# Reshaping an antibody against an SMI1/KNR4 family protein

The starting design is an antibody Fv that sits across the edge of a strand and a neighboring loop on its target, an SMI1/KNR4 family protein from Acidobacteriota.

Target sequence: MLSDLLENKMNDGSRHFVDLPEVVFFDELYDHTEELDGAQITEFITDGVVGMWLDFEFHEHEFSVTNQFGDYWFFVKDPECPDEILFEIIEHFRQLLD

Starting design: VH: EVKLVESEGGLVQPGSSMKFSCTASGFSVNEYHMAWVRQVPGKGLEWVANIRGNSDSTDYLDSLKSRFIISRDNAKNILYLQMSSLKSEDTATYYCARYDLKNKTDYWGQGTTLTVSS VL: DIVMTQSQKFMSTSVGDRVSVTCKASQNIKPFLAWYQQKPGQSPKALIYSASNRYSGVPDRFTGSGSGTDFTLTINNVQSEDLAYFCQQYKSRMGTFGGGTKLEIK

Folding the sequences together gives this model.
């Protein structure tokens, strides 16, 4: 469970920290993000078909989610974001796997 | 510069098959979700098929699943739509499309017209 | 399927006018609505996502509003190339489009 945390830094300086299986459509992901206490969605765009990009703020950090390779890929803009905050996000979004 | 160009359309009889290609430049077709959409004359638009970026996972309009196949050739940078058992209701202008969601832009081909007439 | 209805198929207007195009969804689609423009002889082009946000390069004369089931695209300073506008829901996979609204420019 907690061993899935990635430390990959991207070219834009953000950190790709977890992939979760895309077992739900992006409307359910959007709703679940709204249910994260303290989170605020700042951007949501789709191609009208299957592709999506979602930005949200949580604990003063900026996060992004996009879908690739059958997964939702999660990013944090500041790679120095405390792992504890990342684990809160992971635990919240793993609820979609149940 | 991102550019999409559909192959030439045609007039075919019901029951025929047809294959459209969409030649892409300025990006790799295997890296983006790509779709075919059609516009029936005098009516609105409908998504026909999608193929996911970095995956061969596909989605189809339910009524077309058994007759239409989306695919791509990554080496040639071409997206395809294979259409079989064509019916008059398949008469439409077909577009290939790609989005850049991070930069909030969309790219479409010029469109190619299929006419299915007996 | 979610049905998108644009009850106004044609609207007469003049260059410089303000016009409102409406779209109604058969069920609550939250803000998961896009607007598209199609000019004569051209492919469609995305204008609005999430009901009210403009795509890159879209001029501010285009304003989207609404949520739930009732949505409006307001077009200020109508121009001669403004032809057709379609709404599209993306609450479901392979989102459905409205039938379109064509402007007849005098």
């Amino acid at each position: 469970m907690l061993s899935d945390l990635l430390e990959n830094k991207m070219n834009d300086g953000s950190r790709h920290f977890v992939d979760l299986p895309e077992v739900v459509f992006f409307d359910e992901l959007y709703d679940h993000t709204e249910e994260l206490d303290g989170a605020q969605i700042t951007e949501f765009i789709t191609d009208g078909v299957v592709g999506m990009w979602l930005d949200f703020e949580f604990h003063e950090h900026e996060f992004s989610v996009t879908n690739q390779f059958g997964d939702y890929w999660f990013f944090v803009k500041d790679p120095e974001c405390p792992d504890e905050i990342l684990f809160e996000i992971i635990e919240h979004f793993r609820q979609l796997l149940d | 510069e991102v550019k999409l160009v559909e192959s030439e359309g045609g007039l075919v009889q019901p029951g025929s098959s047809m294959k459209f290609s969409c030649t892409a430049s300025g990006f790799s077709v295997n890296e983006y979700h790509m779709a075919w959409v059609r516009q029936v004359p005098g009516k609105g638009l409908e998504w026909v098929a999608n193929i996911r970026g970095n995956s061969d996972s596909t989605d189809y309009l339910d009524s077309l699943k058994s007759r239409f196949i989306i695919s791509r050739d990554n080496a040639k940078n071409i997206l395809y739509l294979q259409m079989s058992s064509l019916k008059s209701e398949d008469t439409a202008t077909y577009y290939c499309a790609r989005y850049d969601l991070k930069n909030k832009t969309d790219y479409w081909g010029q469109g190619t017209t299929l006419t299915v007439s007996s | 399927d979610i049905v998108m209805t644009q009850s106004q198929k044609f609207m007469s207007t003049s260059v410089g006018d303000r016009v409102s195009v409406t779209c109604k969804a058969s069920q609550n689609i939250k803000p998961f609505l896009a607007w598209y423009q199609q000019k004569p002889g051209q492919s469609p082009k995305a204008l609005i996502y999430s009901a009210s946000n403009r795509y890159s390069g879209v001029p501010d004369r285009f304003t989207g509003s609404g949520s739930g089931t009732d949505f409006t695209l307001t077009i200020n300073n109508v121009q001669s190339e403004d032809l057709a506008y379609f709404c599209q829901q993306y609450k479901s996979r392979m989102g459905t489009f409205g039938g379109g609204t064509k402007l007849e420019i005098k």

All structures and binding effects described here are computed, and none has been measured. Numbering runs sequentially along each chain, and antibody residues are marked VH or VL.

VH and VL flank the target's stretch from Glu43 to Trp53. VH Leu101 rests against Ile45 and Met52, while VL Tyr49 and Phe32 meet Phe44. Lysines from both chains pair with surrounding acidic residues. Each design below is compared with the incumbent, the best one so far.

## VL tyrosine 49 to methionine, VL serine 50 to asparagine

Q: What happens when these neighbors change together?

A: The design is a poorer predicted binder and is dropped. VL Tyr49 lay along target Glu43, Phe44 and Ile45, hydrogen-bonding to Glu43, while VL Ser50 bonded to Phe44's backbone. The new complex cannot be placed reliably, so the cause is uncertain.

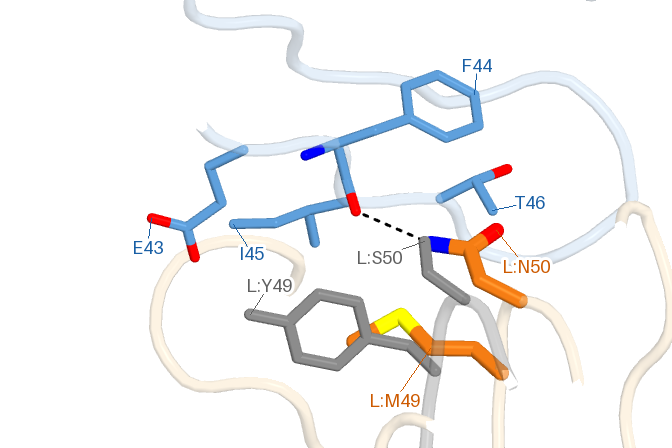
VL tyrosine 49 to methionine and serine 50 to asparagine near target Glu43 to Thr46, with old side chains gray, new ones orange and target residues blue. Dashes in these pictures mark polar contacts in a single prediction; the description keeps to bonds found in a majority of the models.

## VL arginine 93 to phenylalanine

Q: How does an aromatic ring fare in CDR-L3?

A: It is predicted to bind better and becomes the incumbent. The arginine touched target Phe25 and Val50; the phenylalanine keeps only Phe25. Pairing aromatic rings may help, but contacts also disappear elsewhere, leaving the gain poorly explained.

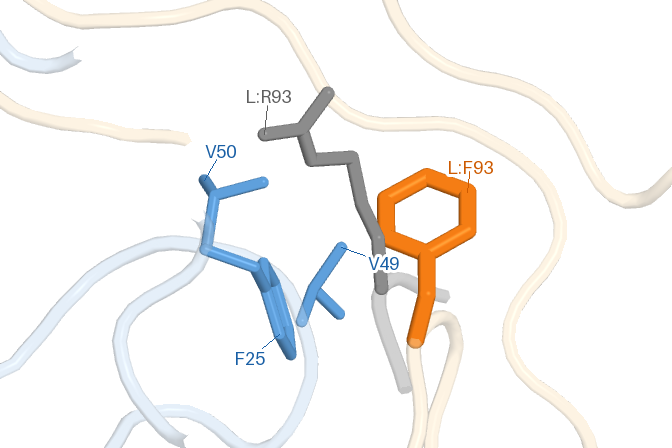
VL arginine 93 to phenylalanine beside target Phe25, Val49 and Val50.

## VL lysine 30 to tyrosine, VL serine 92 to tryptophan

Q: What do two large aromatics do here?

A: They are predicted to be very harmful and are discarded. VL Lys30 formed salt bridges with target Asp31 and Glu34, and VL Ser92 grazed Phe25. No dependable arrangement emerges afterward. Lost charge pairing or added bulk could be responsible.

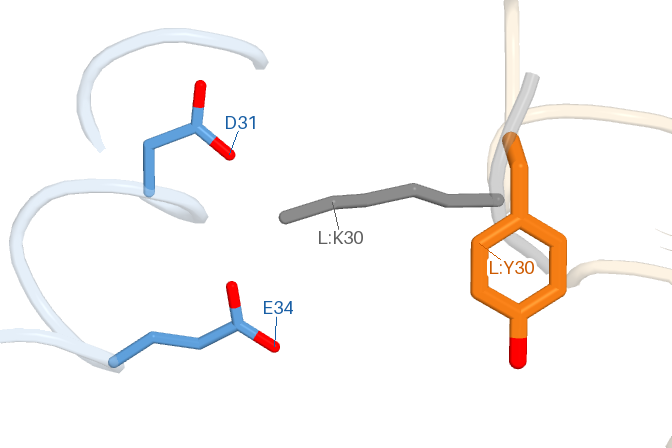
VL lysine 30 to tyrosine near target Asp31 and Glu34.

## VL tyrosine 90 to glutamine

Q: What comes of trading a ring for an amide?

A: This design outperforms in silico and takes over. The tyrosine leaned on target Phe44 and Thr46. Glutamine touches Thr46 and Gly48 and hydrogen-bonds to Thr46's backbone, suggesting that a flexible polar group suits this exposed main chain.

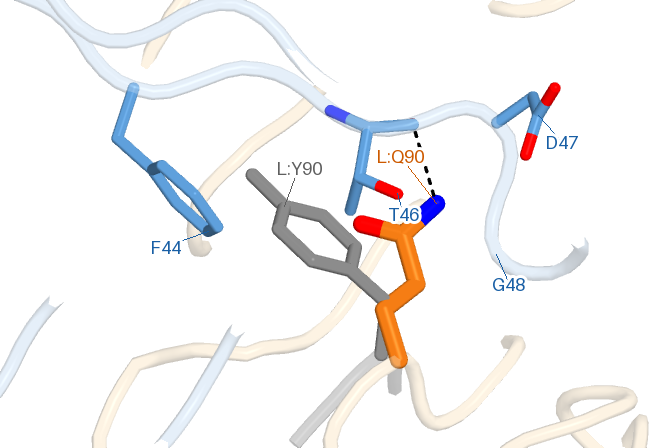
VL tyrosine 90 to glutamine with target Phe44, Thr46, Asp47 and Gly48.

## VL phenylalanine 93 to arginine, VL methionine 94 to glycine

Q: How does the original arginine fare next to a glycine?

A: The pair is predicted to be helpful, and both carry forward. VL Arg93 keeps the phenylalanine's contact with target Phe25 but loses Val49. VL Gly94, like the methionine, only skims Gly48 and Val49. Added loop flexibility is a possible reason, though the contacts show none.

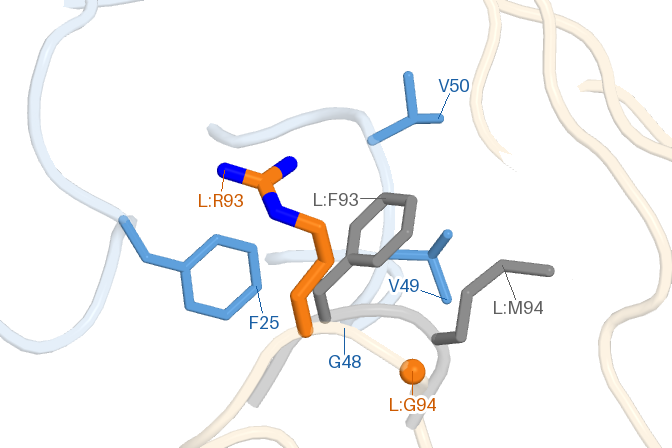
VL phenylalanine 93 to arginine and methionine 94 to glycine near target Phe25 and Gly48 to Val50.

## VL phenylalanine 32 to serine, VL tyrosine 49 to glycine

Q: What follows from shrinking two aromatic residues?

A: The design is predicted to bind far worse and is rejected. VL Phe32 covered target Asp27, Tyr30 and Phe44, whereas serine just brushes Phe44. VL Gly49 holds none of the tyrosine's contacts. Lost packing is the likely cost, but its division between the mutations is unclear.

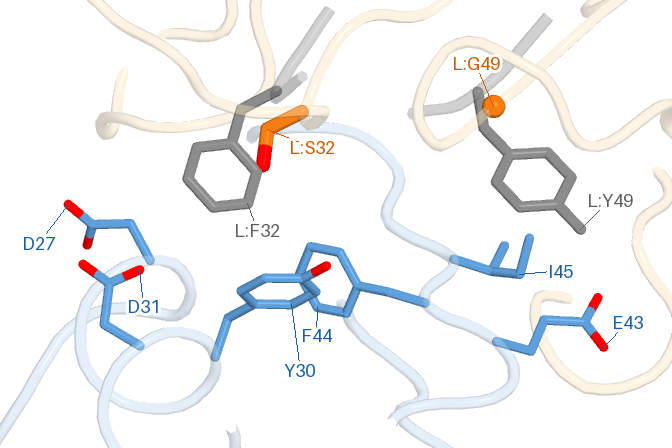
VL phenylalanine 32 to serine and tyrosine 49 to glycine facing target Asp27, Tyr30, Asp31 and Glu43 to Ile45.

## VL lysine 30 to serine, VL tyrosine 49 to glutamate

Q: What does a shift toward negative charge do?

A: It is predicted to destabilize the complex severely, so the incumbent stays. VL Lys30's salt bridge to target Asp31 is no longer possible, and an acid replaces the tyrosine that bonded to Glu43. Repulsion is plausible, but the modelled placement is too uncertain to tell.

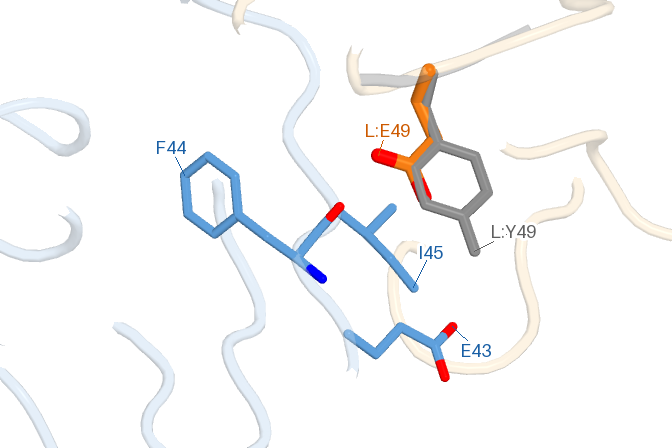
VL tyrosine 49 to glutamate near target Glu43, Phe44 and Ile45.

## VH glycine 53 to alanine, VL proline 31 to isoleucine

Q: What is the effect of one mutation in each chain?

A: The result is a better predicted binder and the new incumbent. VH Ala53 lightly touches target Gln68 as well as Phe69, which the glycine already grazed. VL Ile31 brushes Tyr30, where proline had no lasting contact. VL Lys30 gains a salt bridge to Glu34 and VL Arg93 a bond to Val49's backbone, so the benefit may be indirect. Neither mutation can be credited alone.

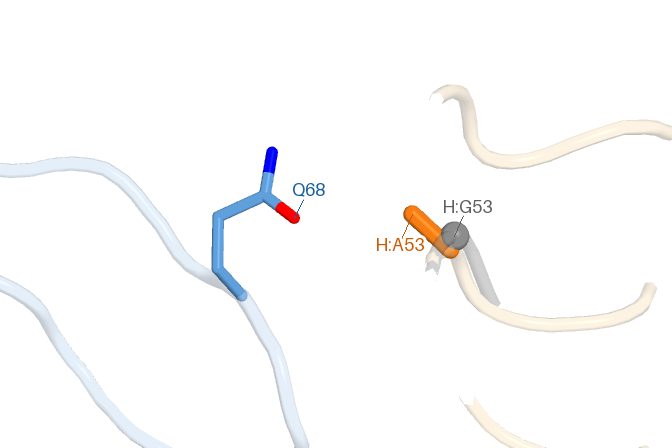
VH glycine 53 to alanine beside target Gln68.

## VL arginine 93 to valine, VL glycine 95 to phenylalanine

Q: How does a more hydrophobic CDR-L3 perform?

A: It underperforms badly in silico and is set aside. VL Val93 still meets target Phe25 but loses the bond to Val49. VL Phe95 contacts Phe25, Gly48 and Val49, at the expense of the glycine's backbone bond to Gly48. VL Gln88 and Gln90 lose their backbone bonds too, and VH Trp47 leaves target Asp47, suggesting that the ring displaces the loop.

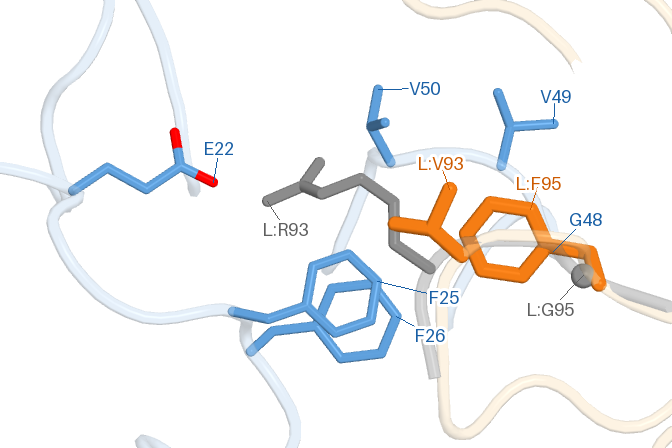
VL arginine 93 to valine and glycine 95 to phenylalanine among target Glu22, Phe25, Phe26 and Gly48 to Val50.

## VL glycine 94 to methionine

Q: What if the methionine returns by itself?

A: The mutation is predicted to be harmful, and glycine stays. Either residue only skims target Gly48 and Val49, but with methionine VL Arg93 loses its bond to Val49 and VH Trp47 its contact with Asp47. A small residue here may help the neighbors settle.

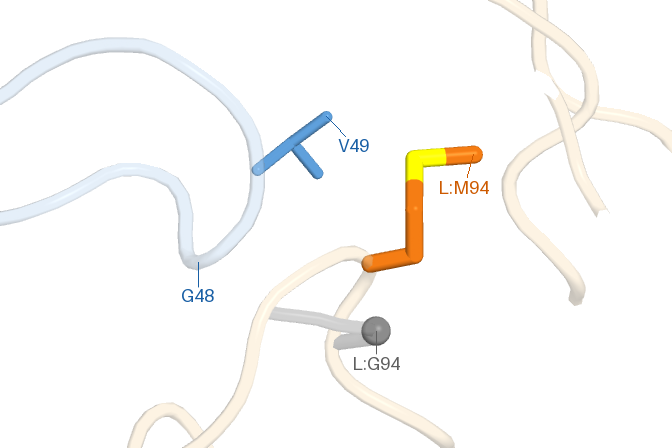
VL glycine 94 to methionine next to target Gly48 and Val49.

## VL glutamine 88 to lysine

Q: What does a positive charge do near target Asp47?

A: The design is predicted to bind worse and is not kept. Lysine bonds to target Asp47's backbone as glutamine did, without forming a salt bridge. The bond to Gly48 shifts from VL Gly95 to Gly94, and VH Trp47 again loses Asp47. An unpaired charge may be costly here.

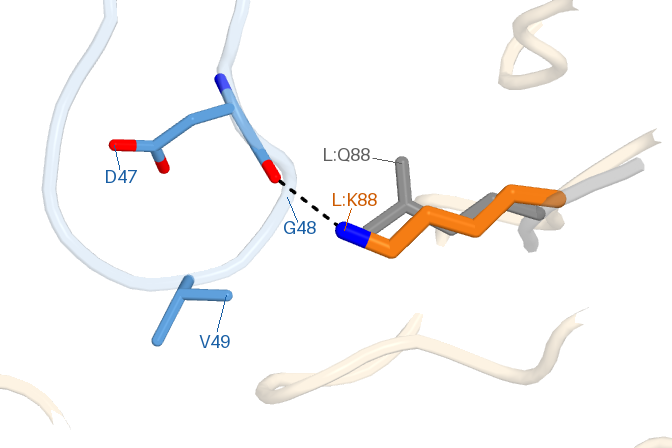
VL glutamine 88 to lysine by target Asp47, Gly48 and Val49.

## VH leucine 101 to arginine, VL tyrosine 55 to isoleucine

Q: What happens when two partners of target Ile45 change?

A: This is a much poorer predicted binder, leaving the incumbent in place. VH Leu101 nestled among target Ile45, Thr46, Gly51 and Met52, while arginine reaches only Met52 and Trp53. VL Ile55 keeps the tyrosine's contact with Ile45. That points to the leucine's lost packing, although neither mutation is tested alone.

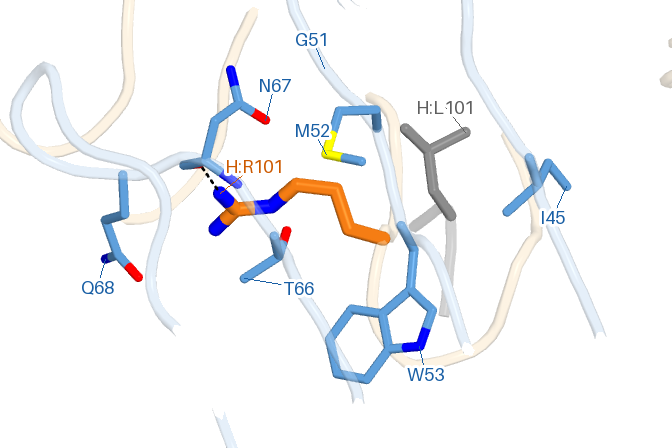
VH leucine 101 to arginine with target Ile45, Gly51 to Trp53 and Thr66 to Gln68.

## VH lysine 102 to arginine, VL serine 92 to glycine

Q: How do two modest swaps compare?

A: They are predicted to be harmless but bring no gain, so neither is adopted. VH Arg102 preserves the lysine's salt bridge to target Asp12 and its contact with Trp53. VL Gly92 grazes Phe25 and Gly48, as serine did. VL Arg93 and Gly95 lose their bonds to the target backbone at no apparent net cost.

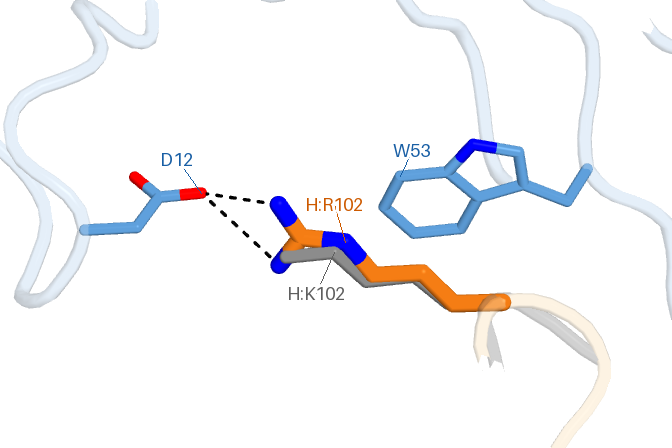
VH lysine 102 to arginine beside target Asp12 and Trp53.

## VH histidine 33 to leucine

Q: What does an aliphatic side chain do in CDR-H1?

A: It is predicted to destabilize the complex, and histidine remains. Both touch target Val50, but leucine cannot make histidine's hydrogen bond to Asn67's backbone and instead lies against charged Asp47. New bonds from VH Asn50 and Arg52 apparently fail to compensate.

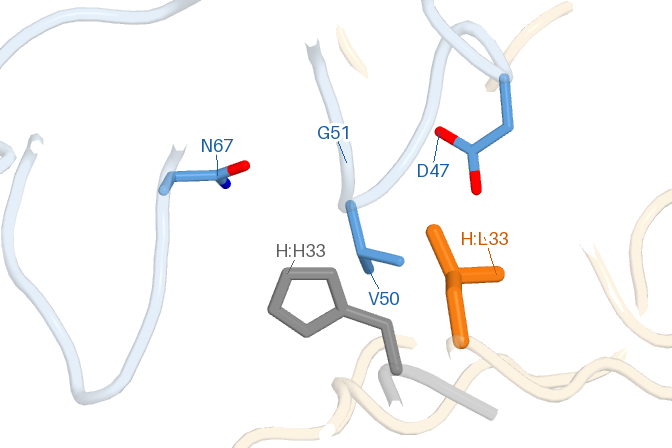
VH histidine 33 to leucine among target Asp47, Val50, Gly51 and Asn67.

## VL phenylalanine 32 to leucine, VL tyrosine 49 to leucine

Q: How do leucines perform in place of these rings?

A: The design underperforms by a wide margin in silico and is dropped. The rings covered target Asp27, Tyr30 and Glu43 to Ile45, and without them no trustworthy placement is found. Hydrophobicity alone may not replace a flat aromatic face in at least one position.

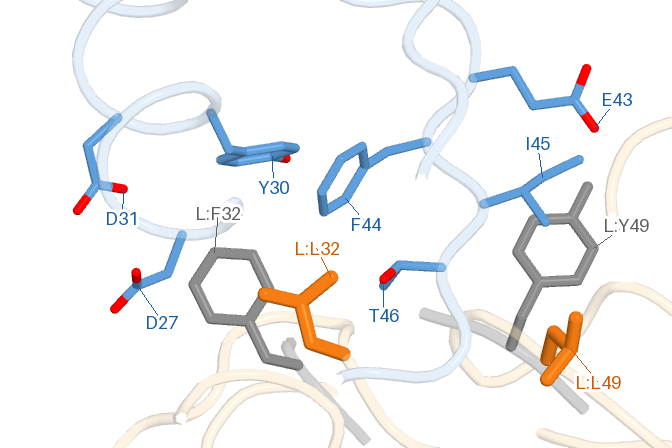
VL phenylalanine 32 and tyrosine 49, each to leucine, near target Asp27, Tyr30, Asp31 and Glu43 to Thr46.

## VL tyrosine 49 to glycine, VL glycine 94 to alanine

Q: What happens when one ring goes and a methyl group arrives?

A: Predicted binding is about unchanged, and the incumbent stands. VL Gly49 only brushes target Ile45, but VL Asn53 now hydrogen-bonds to Glu43 and Phe44's backbone, perhaps compensating. VL Ala94 still grazes Val49, though no longer Gly48. Tyr49 thus looks dispensable here, which casts suspicion on its partner mutations in the earlier designs.

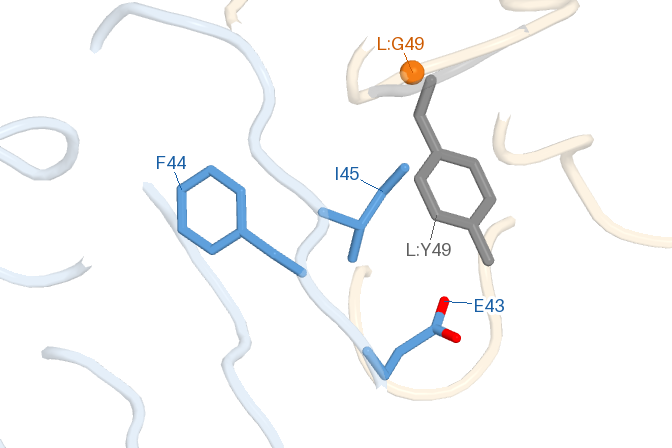
VL tyrosine 49 to glycine beside target Glu43, Phe44 and Ile45.

## The best design

The best design is the incumbent established by VH glycine 53 to alanine and VL proline 31 to isoleucine. It also carries VL tyrosine 90 to glutamine and methionine 94 to glycine. It is predicted to bind far better than the start, with a confidently modelled interface.

Final sequence: VH: EVKLVESEGGLVQPGSSMKFSCTASGFSVNEYHMAWVRQVPGKGLEWVANIRANSDSTDYLDSLKSRFIISRDNAKNILYLQMSSLKSEDTATYYCARYDLKNKTDYWGQGTTLTVSS VL: DIVMTQSQKFMSTSVGDRVSVTCKASQNIKIFLAWYQQKPGQSPKALIYSASNRYSGVPDRFTGSGSGTDFTLTINNVQSEDLAYFCQQQKSRGGTFGGGTKLEIK

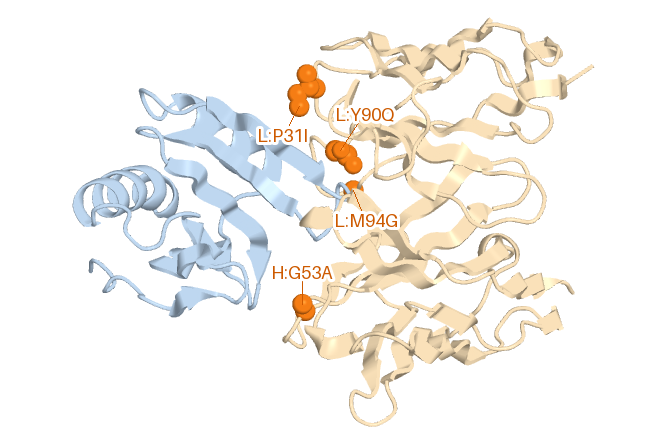
The final complex, with the target pale blue, the binder pale orange and side chains that differ from the start as orange spheres.

## What this target wants

The predictions favor neutral hydrogen-bonding side chains facing the target's exposed backbone: VL Gln90 at Thr46, VL Gln88 at Asp47 and VH His33 at Asn67. They also favor a small residue at VL 94.

Paired mutations give less certain support for an aromatic at VL 32 against target Tyr30 and Phe44, leucine at VH 101 against Ile45 and Met52, and glycine at VL 95. Positive charge appears to suit VL 30, facing Asp31 and Glu34, and VH 102, facing Asp12. VL 93 can meet Phe25 with arginine or phenylalanine, and VL Tyr49 can be spared in at least one setting.

The predictions argue against bulk at VL 94 and 95, lysine at VL 88, leucine at VH 33, and removing both VL aromatics that flank target Phe44.